# Fitting an antibody to an acidic helical surface

How can an antibody cover nonpolar side chains that lie among negative charges? Burying a leucine is generally favorable, but burying a glutamate beside it strips away water and usually calls for a polar partner. The target here, a cytosolic protein from Roseomonas, posed this problem along a helix carrying both kinds of residue.

Target sequence: MTEDTVAKTETLVRHLREQEHHAEADRLQAAVKEKQGGNAFLEGLRDVCQTVLTALEAIDPKTELLAEELRLEIDRRLGHNPAPPPTEKA

Starting antibody Fv, heavy and light variable domains: VH: QITLKESGPTLVKPTQTLTLTCTFSGFSIDDGAAFASWIRQPPGKALEWLASIFYLDVKGYNPSLKSRLTVTKDTSKNQVVLTMTNMDPVDTATYYCARTDGLYFAYWGQGTLVTVSS VL: DIQMTQSPSSLSTSVGDRVTITCRASQDVDDYLAWYQQKPGKAPKLLIYDASKLQSGVASRFSGSGSGTDFTFTISSLQPEDVATYFCQQLESYPFTFGQGTKLEIK

Here is the predicted structure of the unmutated complex.
Amino acid sequence: MTEDTVAKTETLVRHLREQEHHAEADRLQAAVKEKQGGNAFLEGLRDVCQTVLTALEAIDPKTELLAEELRLEIDRRLGHNPAPPPTEKA
Amino acid sequence: QITLKESGPTLVKPTQTLTLTCTFSGFSIDDGAAFASWIRQPPGKALEWLASIFYLDVKGYNPSLKSRLTVTKDTSKNQVVLTMTNMDPVDTATYYCARTDGLYFAYWGQGTLVTVSS
Amino acid sequence: DIQMTQSPSSLSTSVGDRVTITCRASQDVDDYLAWYQQKPGKAPKLLIYDASKLQSGVASRFSGSGSGTDFTFTISSLQPEDVATYFCQQLESYPFTFGQGTKLEIK
Repeated sequence: MTEDTVAKTETLVRHLREQEHHAEADRLQAAVKEKQGGNAFLEGLRDVCQTVLTALEAIDPKTELLAEELRLEIDRRLGHNPAPPPTEKA
Repeated sequence: QITLKESGPTLVKPTQTLTLTCTFSGFSIDDGAAFASWIRQPPGKALEWLASIFYLDVKGYNPSLKSRLTVTKDTSKNQVVLTMTNMDPVDTATYYCARTDGLYFAYWGQGTLVTVSS
Repeated sequence: DIQMTQSPSSLSTSVGDRVTITCRASQDVDDYLAWYQQKPGKAPKLLIYDASKLQSGVASRFSGSGSGTDFTFTISSLQPEDVATYFCQQLESYPFTFGQGTKLEIK
């Protein structure tokens, strides 16, 4: 994990705790502390970000945007980004 | 560079469904972590946020209007679409689409006035 | 919902005057507060974000201050092109809410 990805994850943890989403915060914090690598670790982080974006009630806009940014970054590293439409990629 | 343009009917009868389309130029709507929103302004009144849609198709709705609103995106056409059911004369307003840069709405369409009248 | 209350609702002053508009939130919005300018028949234009930061390309005579619930927008020296309506907006929590606007005119 890059330092930027770790920093975003720690910021997301803080925002989730402020909004009383401690279970999700614990999952993210445990993942960062264990320094796991590889795709299984990244998919775990992605799953928490997805939960934040689709299932949690009453999250604020800054937390939602950060979860989007983090998930997009993880998707790129996992190769999950869809190929661009053929006419738009040079 | 980045522009947004609303399109759709300007006159709608009560009870009809309004469909508005926002077309983006100068970037792709699935490019980066940002959200697009629909915001309306009744004549002489405050702006009211209606709905948002994010890059990953995550949607948010104003709770007071949620049962009447649907927001979708069509990446192939670079468009965001708002549908609002059961229109009433009180829904007469200028409807804007807008997109954030970070958290804040830096890009706005010109707006389209929708009049709801018999 | 967080209510945003602006004051005054309208203001008429002279070119060169200092203009002050206030915005009060019904709940703490930290510094997640924006100010917009809207000219007749046009869309809003973002001027100030994070309560006090000037958007790129915006004239330095515009400024914002405050945090929490009380916010101030200032035009240091009013210019003819500043005739517009000005709105605050909070982005701390959903739903996003706007002040009712302050209509600024030149005498």

All structures and binding effects below were computed by a predictive model, and none was measured at the bench. Residues are numbered sequentially along each chain, not by an antibody numbering scheme. Each round made one swap in the best design so far and was judged against it.

## The heavy-chain CDR-H3 loop

Round 1 tried heavy-chain L103->I, and predicted affinity fell. Isoleucine kept the size and nonpolar character of leucine while moving its branch nearer the backbone. Neither the starting design nor this variant could be placed reliably on the target, so no particular contact explained the loss.

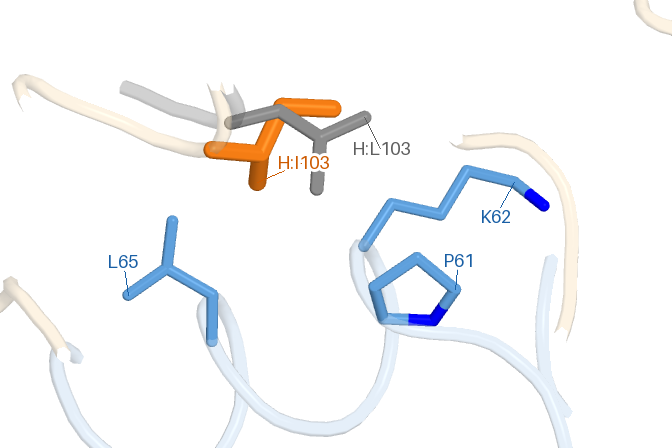
Heavy-chain L103->I, with the old side chain in gray, the new one in orange, and target P61, K62 and L65 in blue. Each close-up shows one of several predicted models, with close polar atoms joined by dashes; the text follows the consensus of the predictions, so the two can differ.

In round 2, heavy-chain L103->W ranked worse. Tryptophan offered a much larger nonpolar surface, but the antibody's position remained uncertain, leaving no evidence of how the ring fitted. Leucine stayed.

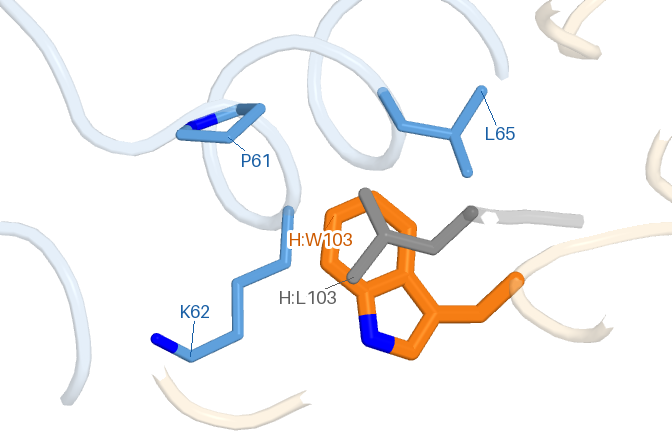
Heavy-chain L103->W with target P61, K62 and L65.

## The light-chain loops

Round 3 made light-chain Y94->R in CDR-L3, and the predicted effect was negative. A positive charge can look attractive against an acidic target, but it needs a well-placed partner. Without a dependable binding geometry, none could be identified.

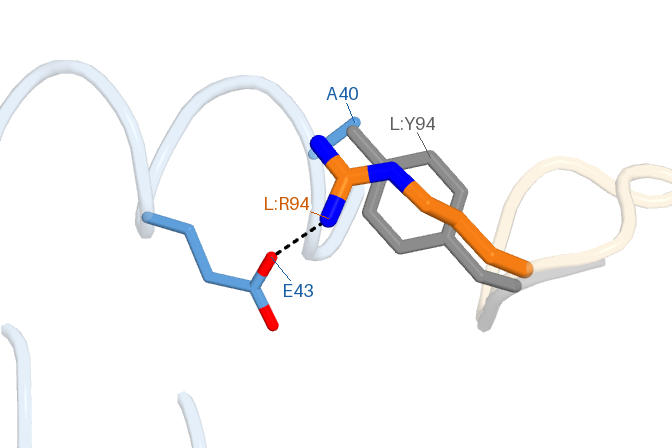
Light-chain Y94->R with target A40 and E43, the old binder overlaid on the new pose.

Light-chain Y32->Q, in CDR-L1, gave a predicted loss in round 4. Glutamine retained the ability to hydrogen bond but lacked the aromatic ring. The complex was too poorly defined to show whether that mattered.

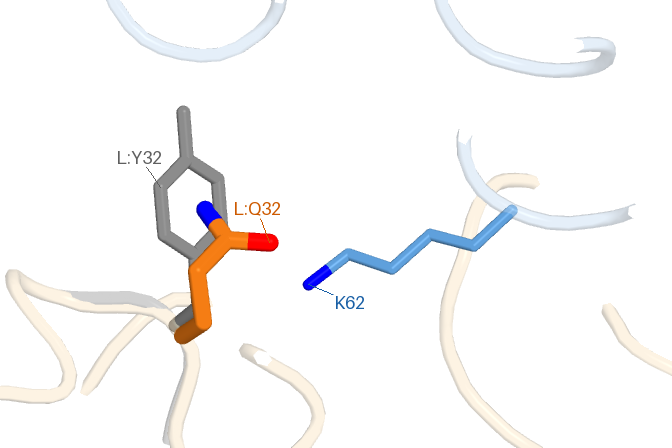
Light-chain Y32->Q with target K62, the old binder overlaid on the new pose.

Round 5 introduced light-chain E92->K in CDR-L3, which was predicted to destabilize the complex. The swap reversed a negative charge, yet produced no trustworthy arrangement on the acidic target.

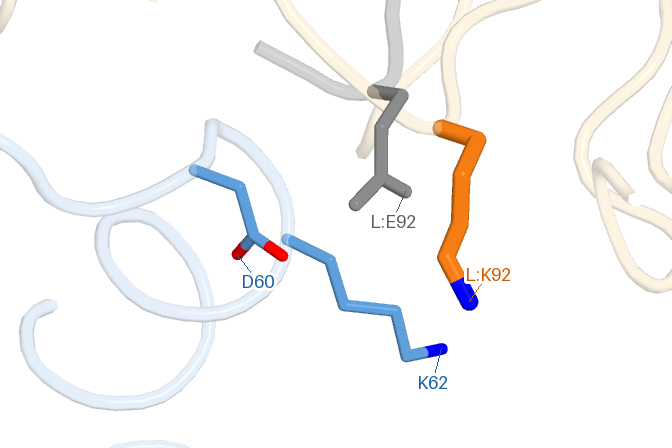
Light-chain E92->K with target D60 and K62.

With light-chain F96->Y, also in CDR-L3, predicted affinity fell in round 6. The added hydroxyl made the side chain longer and more polar, but its surroundings could not be established.

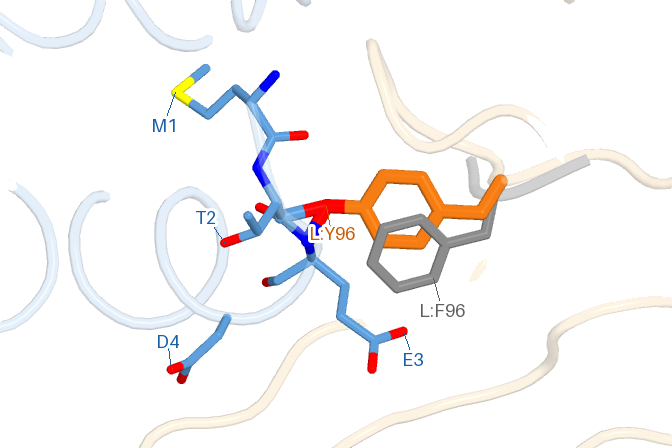
Light-chain F96->Y with target M1, T2, E3 and D4, the old binder overlaid on the new pose.

Round 7 tested light-chain Y32->L, which ranked worse and left the placement unresolved. Both a polar and a nonpolar replacement had now lost to tyrosine, suggesting that its ring, its hydroxyl or both were useful.

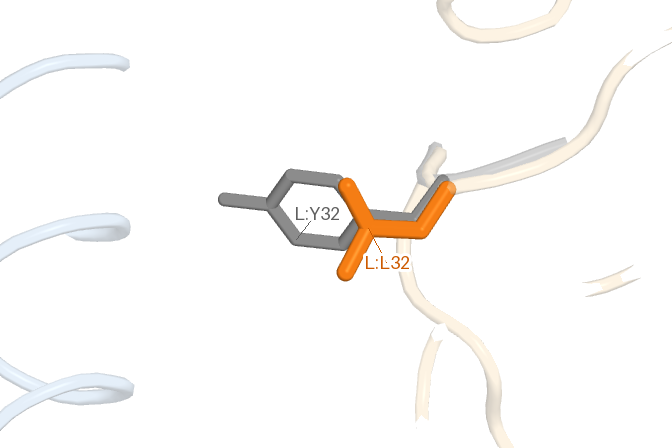
Light-chain Y32->L, the old binder overlaid on the new pose, with no target residue near enough to draw.

In round 8, light-chain E92->R brought a predicted loss. Arginine, like lysine, ranked below the original glutamate, and again there were no reliable contacts to say why.

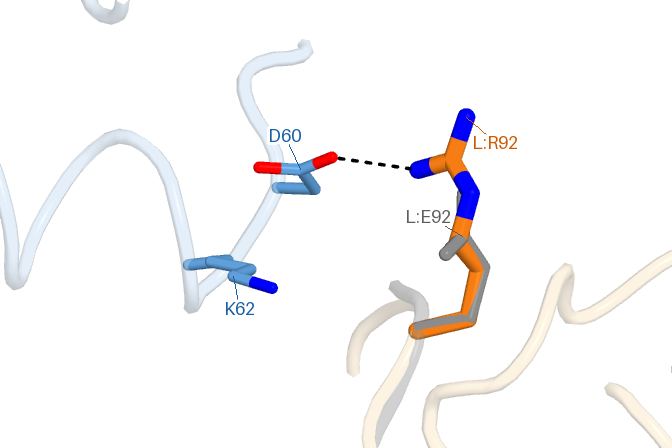
Light-chain E92->R with target D60 and K62.

## Heavy-chain CDR-H2 and light-chain CDR-L3

Round 9 made heavy-chain V58->L in CDR-H2, and the predicted effect was negative. Leucine added a carbon and removed the branch next to the backbone. The binding mode stayed uncertain, as did the cause.

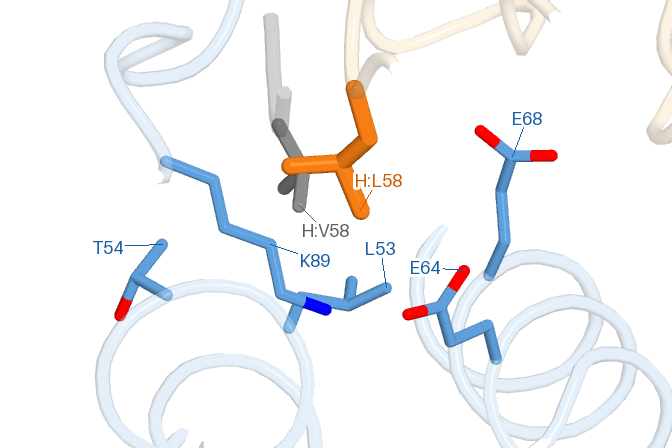
Heavy-chain V58->L with target L53, T54, E64, E68 and K89.

Light-chain Y94->A was predicted to destabilize the complex in round 10. Cutting the side chain back to a methyl group did not settle the antibody's position. Together with the arginine result, this hinted that tyrosine supplied something both replacements lacked. The starting design was still the best design so far.

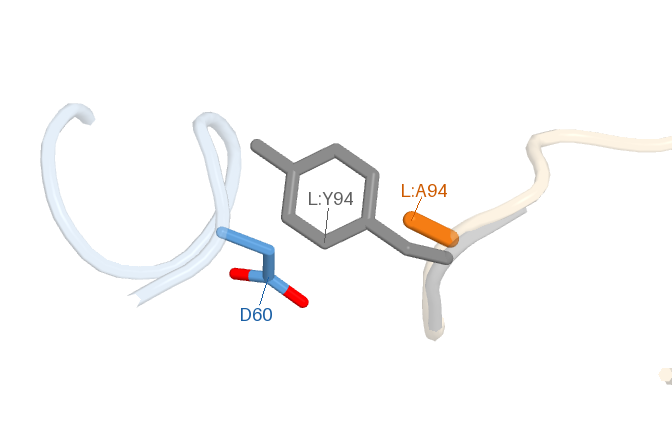
Light-chain Y94->A with target D60, the old binder overlaid on the new pose.

Round 11 tried light-chain F96->L, and predicted affinity rose. The antibody, previously without a reliable placement, now had an interpretable one in which light-chain L96 only grazed target P61. So slight a contact hardly explained the gain. Since tyrosine had ranked below phenylalanine and leucine above it, reduced bulk may have let the neighboring loops settle against the target. The swap was carried forward.

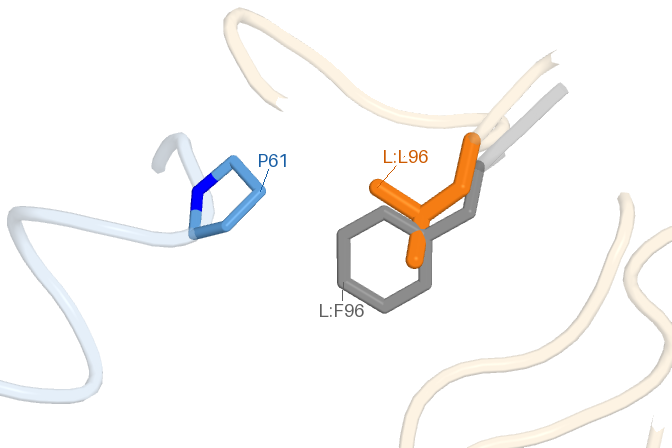
Light-chain F96->L with target P61.

## Heavy-chain CDR-H2 and the target helix

In round 12, heavy-chain Y55->D gave a predicted loss. The tyrosine residue had rested against target L72 and P82 and made a backbone hydrogen bond with target E68. Aspartate kept only a glancing contact with that glutamate, and the antibody shifted. Lost nonpolar contact and repulsion between the two carboxylates were both plausible causes.

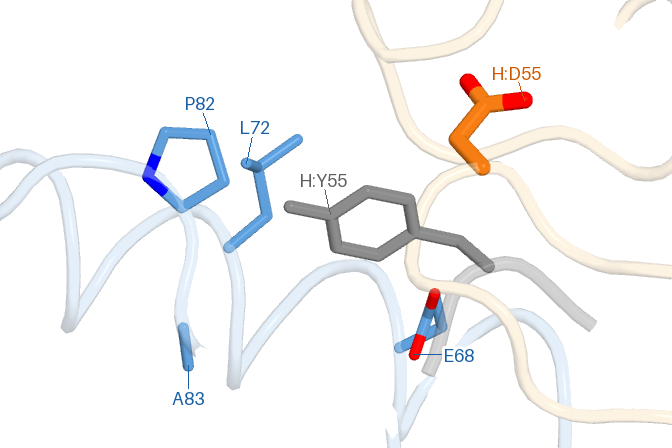
Heavy-chain Y55->D with target E68, L72, P82 and A83.

Heavy-chain F54->L, in round 13, was predicted to stabilize the complex. Phenylalanine had lain against target E64, L65 and E68. Leucine kept the glutamate contacts and gave up target L65, while heavy-chain F35 in CDR-H1 newly met target P61 and L65. The smaller side chain probably made room for a neighbor to cover this nonpolar patch. The swap joined light-chain L96 in the best design so far.

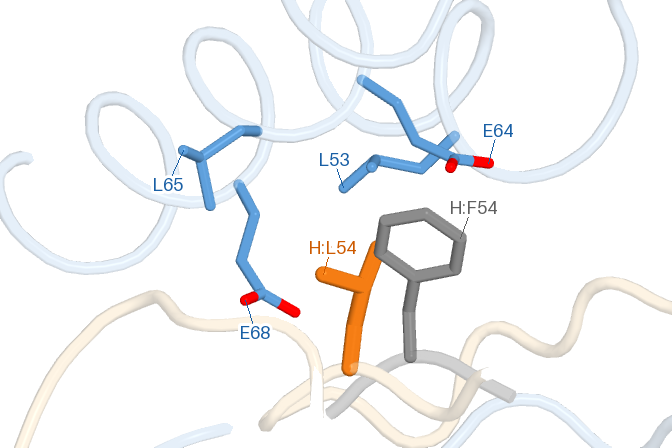
Heavy-chain F54->L with target L53, E64, L65 and E68.

Round 14 introduced heavy-chain G60->H, and predicted affinity was essentially unchanged. Glycine had made no consistent contact with the target. Histidine leaned on target E64 and hydrogen bonded to it, and heavy-chain L103 gained contact with target L65. These additions brought no net benefit, perhaps because a hydrogen bond to an exposed glutamate largely replaces one with water. Glycine was retained.

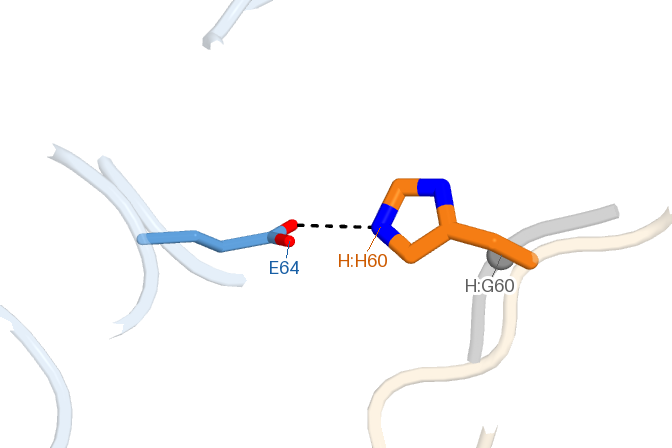
Heavy-chain G60->H with target E64.

In round 15, heavy-chain Y55->P produced a predicted gain. Proline gave up the contact with target P82 and the backbone hydrogen bond to target E68, but it sat against target E68 and L72. Heavy-chain L103 also came into contact with target L65. Proline restricts the backbone and may have held the loop in a suitable shape. Unlike aspartate, it also preserved nonpolar contact without adding negative charge. This swap was kept.

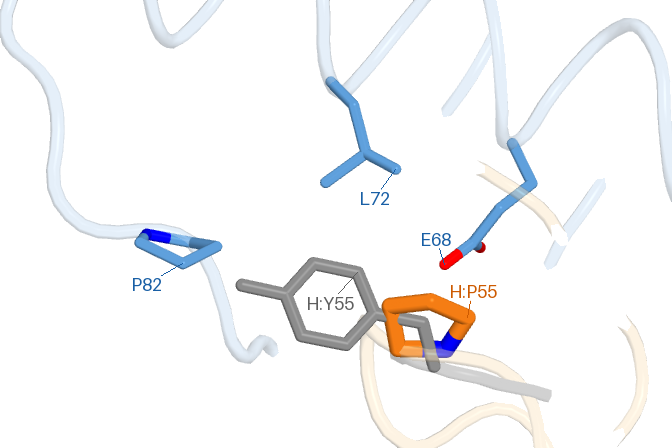
Heavy-chain Y55->P with target E68, L72 and P82.

Round 16 made heavy-chain L54->Y, and predicted affinity fell sharply. Tyrosine touched target L65 as well as target E64 and E68, which leucine had already reached. The antibody shifted: light-chain Y94 gained contact with target D60, while heavy-chain P55 lost target L72. Both aromatic residues at heavy-chain position 54 had thus reached target L65 and ranked below leucine, suggesting that a ring here disturbed the wider fit. Leucine stayed.

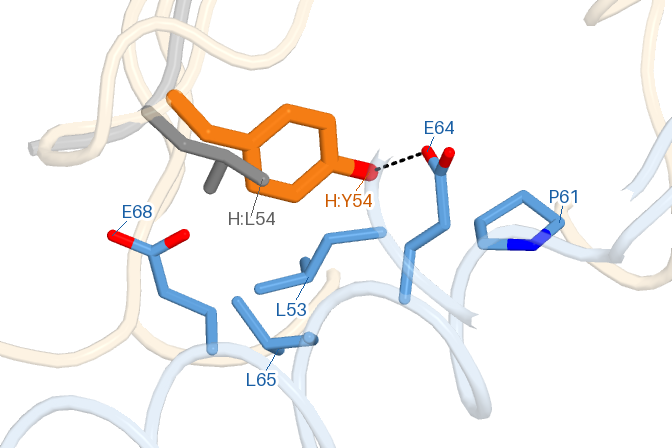
Heavy-chain L54->Y with target L53, P61, E64, L65 and E68.

## The whole interface

The best design overall came from round 15 and combined heavy-chain F54->L/Y55->P with light-chain F96->L. It ranked far better than the start, although its interface was predicted with only moderate confidence.

Final design: VH: QITLKESGPTLVKPTQTLTLTCTFSGFSIDDGAAFASWIRQPPGKALEWLASILPLDVKGYNPSLKSRLTVTKDTSKNQVVLTMTNMDPVDTATYYCARTDGLYFAYWGQGTLVTVSS VL: DIQMTQSPSSLSTSVGDRVTITCRASQDVDDYLAWYQQKPGKAPKLLIYDASKLQSGVASRFSGSGSGTDFTFTISSLQPEDVATYFCQQLESYPLTFGQGTKLEIK

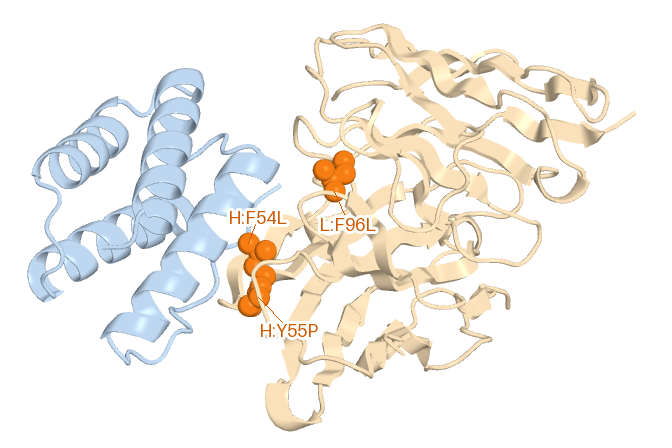
The final complex, with the target in pale blue, the binder in pale orange, and side chains that differ from the start as orange spheres.

The predictions favored nonpolar cover along the target helix, supplied mostly by the heavy chain. Heavy-chain F35 and L103 covered target P61 and L65, heavy-chain L54 lay against target E64 and E68, and heavy-chain A33 met target E68 and E69. Heavy-chain P55 and L56 shared target E68 and L72, with L56 also reaching target R71 and P82 and making a backbone hydrogen bond with target E68. Nearby, heavy-chain V58 touched target L53.

Polar contacts completed the modelled interface. Heavy-chain K59 and Y61 paired backbone to backbone with target K89. Light-chain Y94 rested on target P61 and hydrogen bonded to target E64, while light-chain Y32 lay along target K62.

For this target, the predictions therefore favored leucine over aromatic rings at heavy-chain 54 and light-chain 96, a compact proline at heavy-chain 55, and tyrosines at light-chain 32 and 94. They also preferred heavy-chain L103 and V58 to the other nonpolar shapes tried. They argued against aspartate at heavy-chain 55 and against adding positive charge merely because the target is acidic. Although light-chain E92 ended up near the like charge of target D60, lysine and arginine both ranked worse there in the poorly placed starting design, and neither was tested in the final one.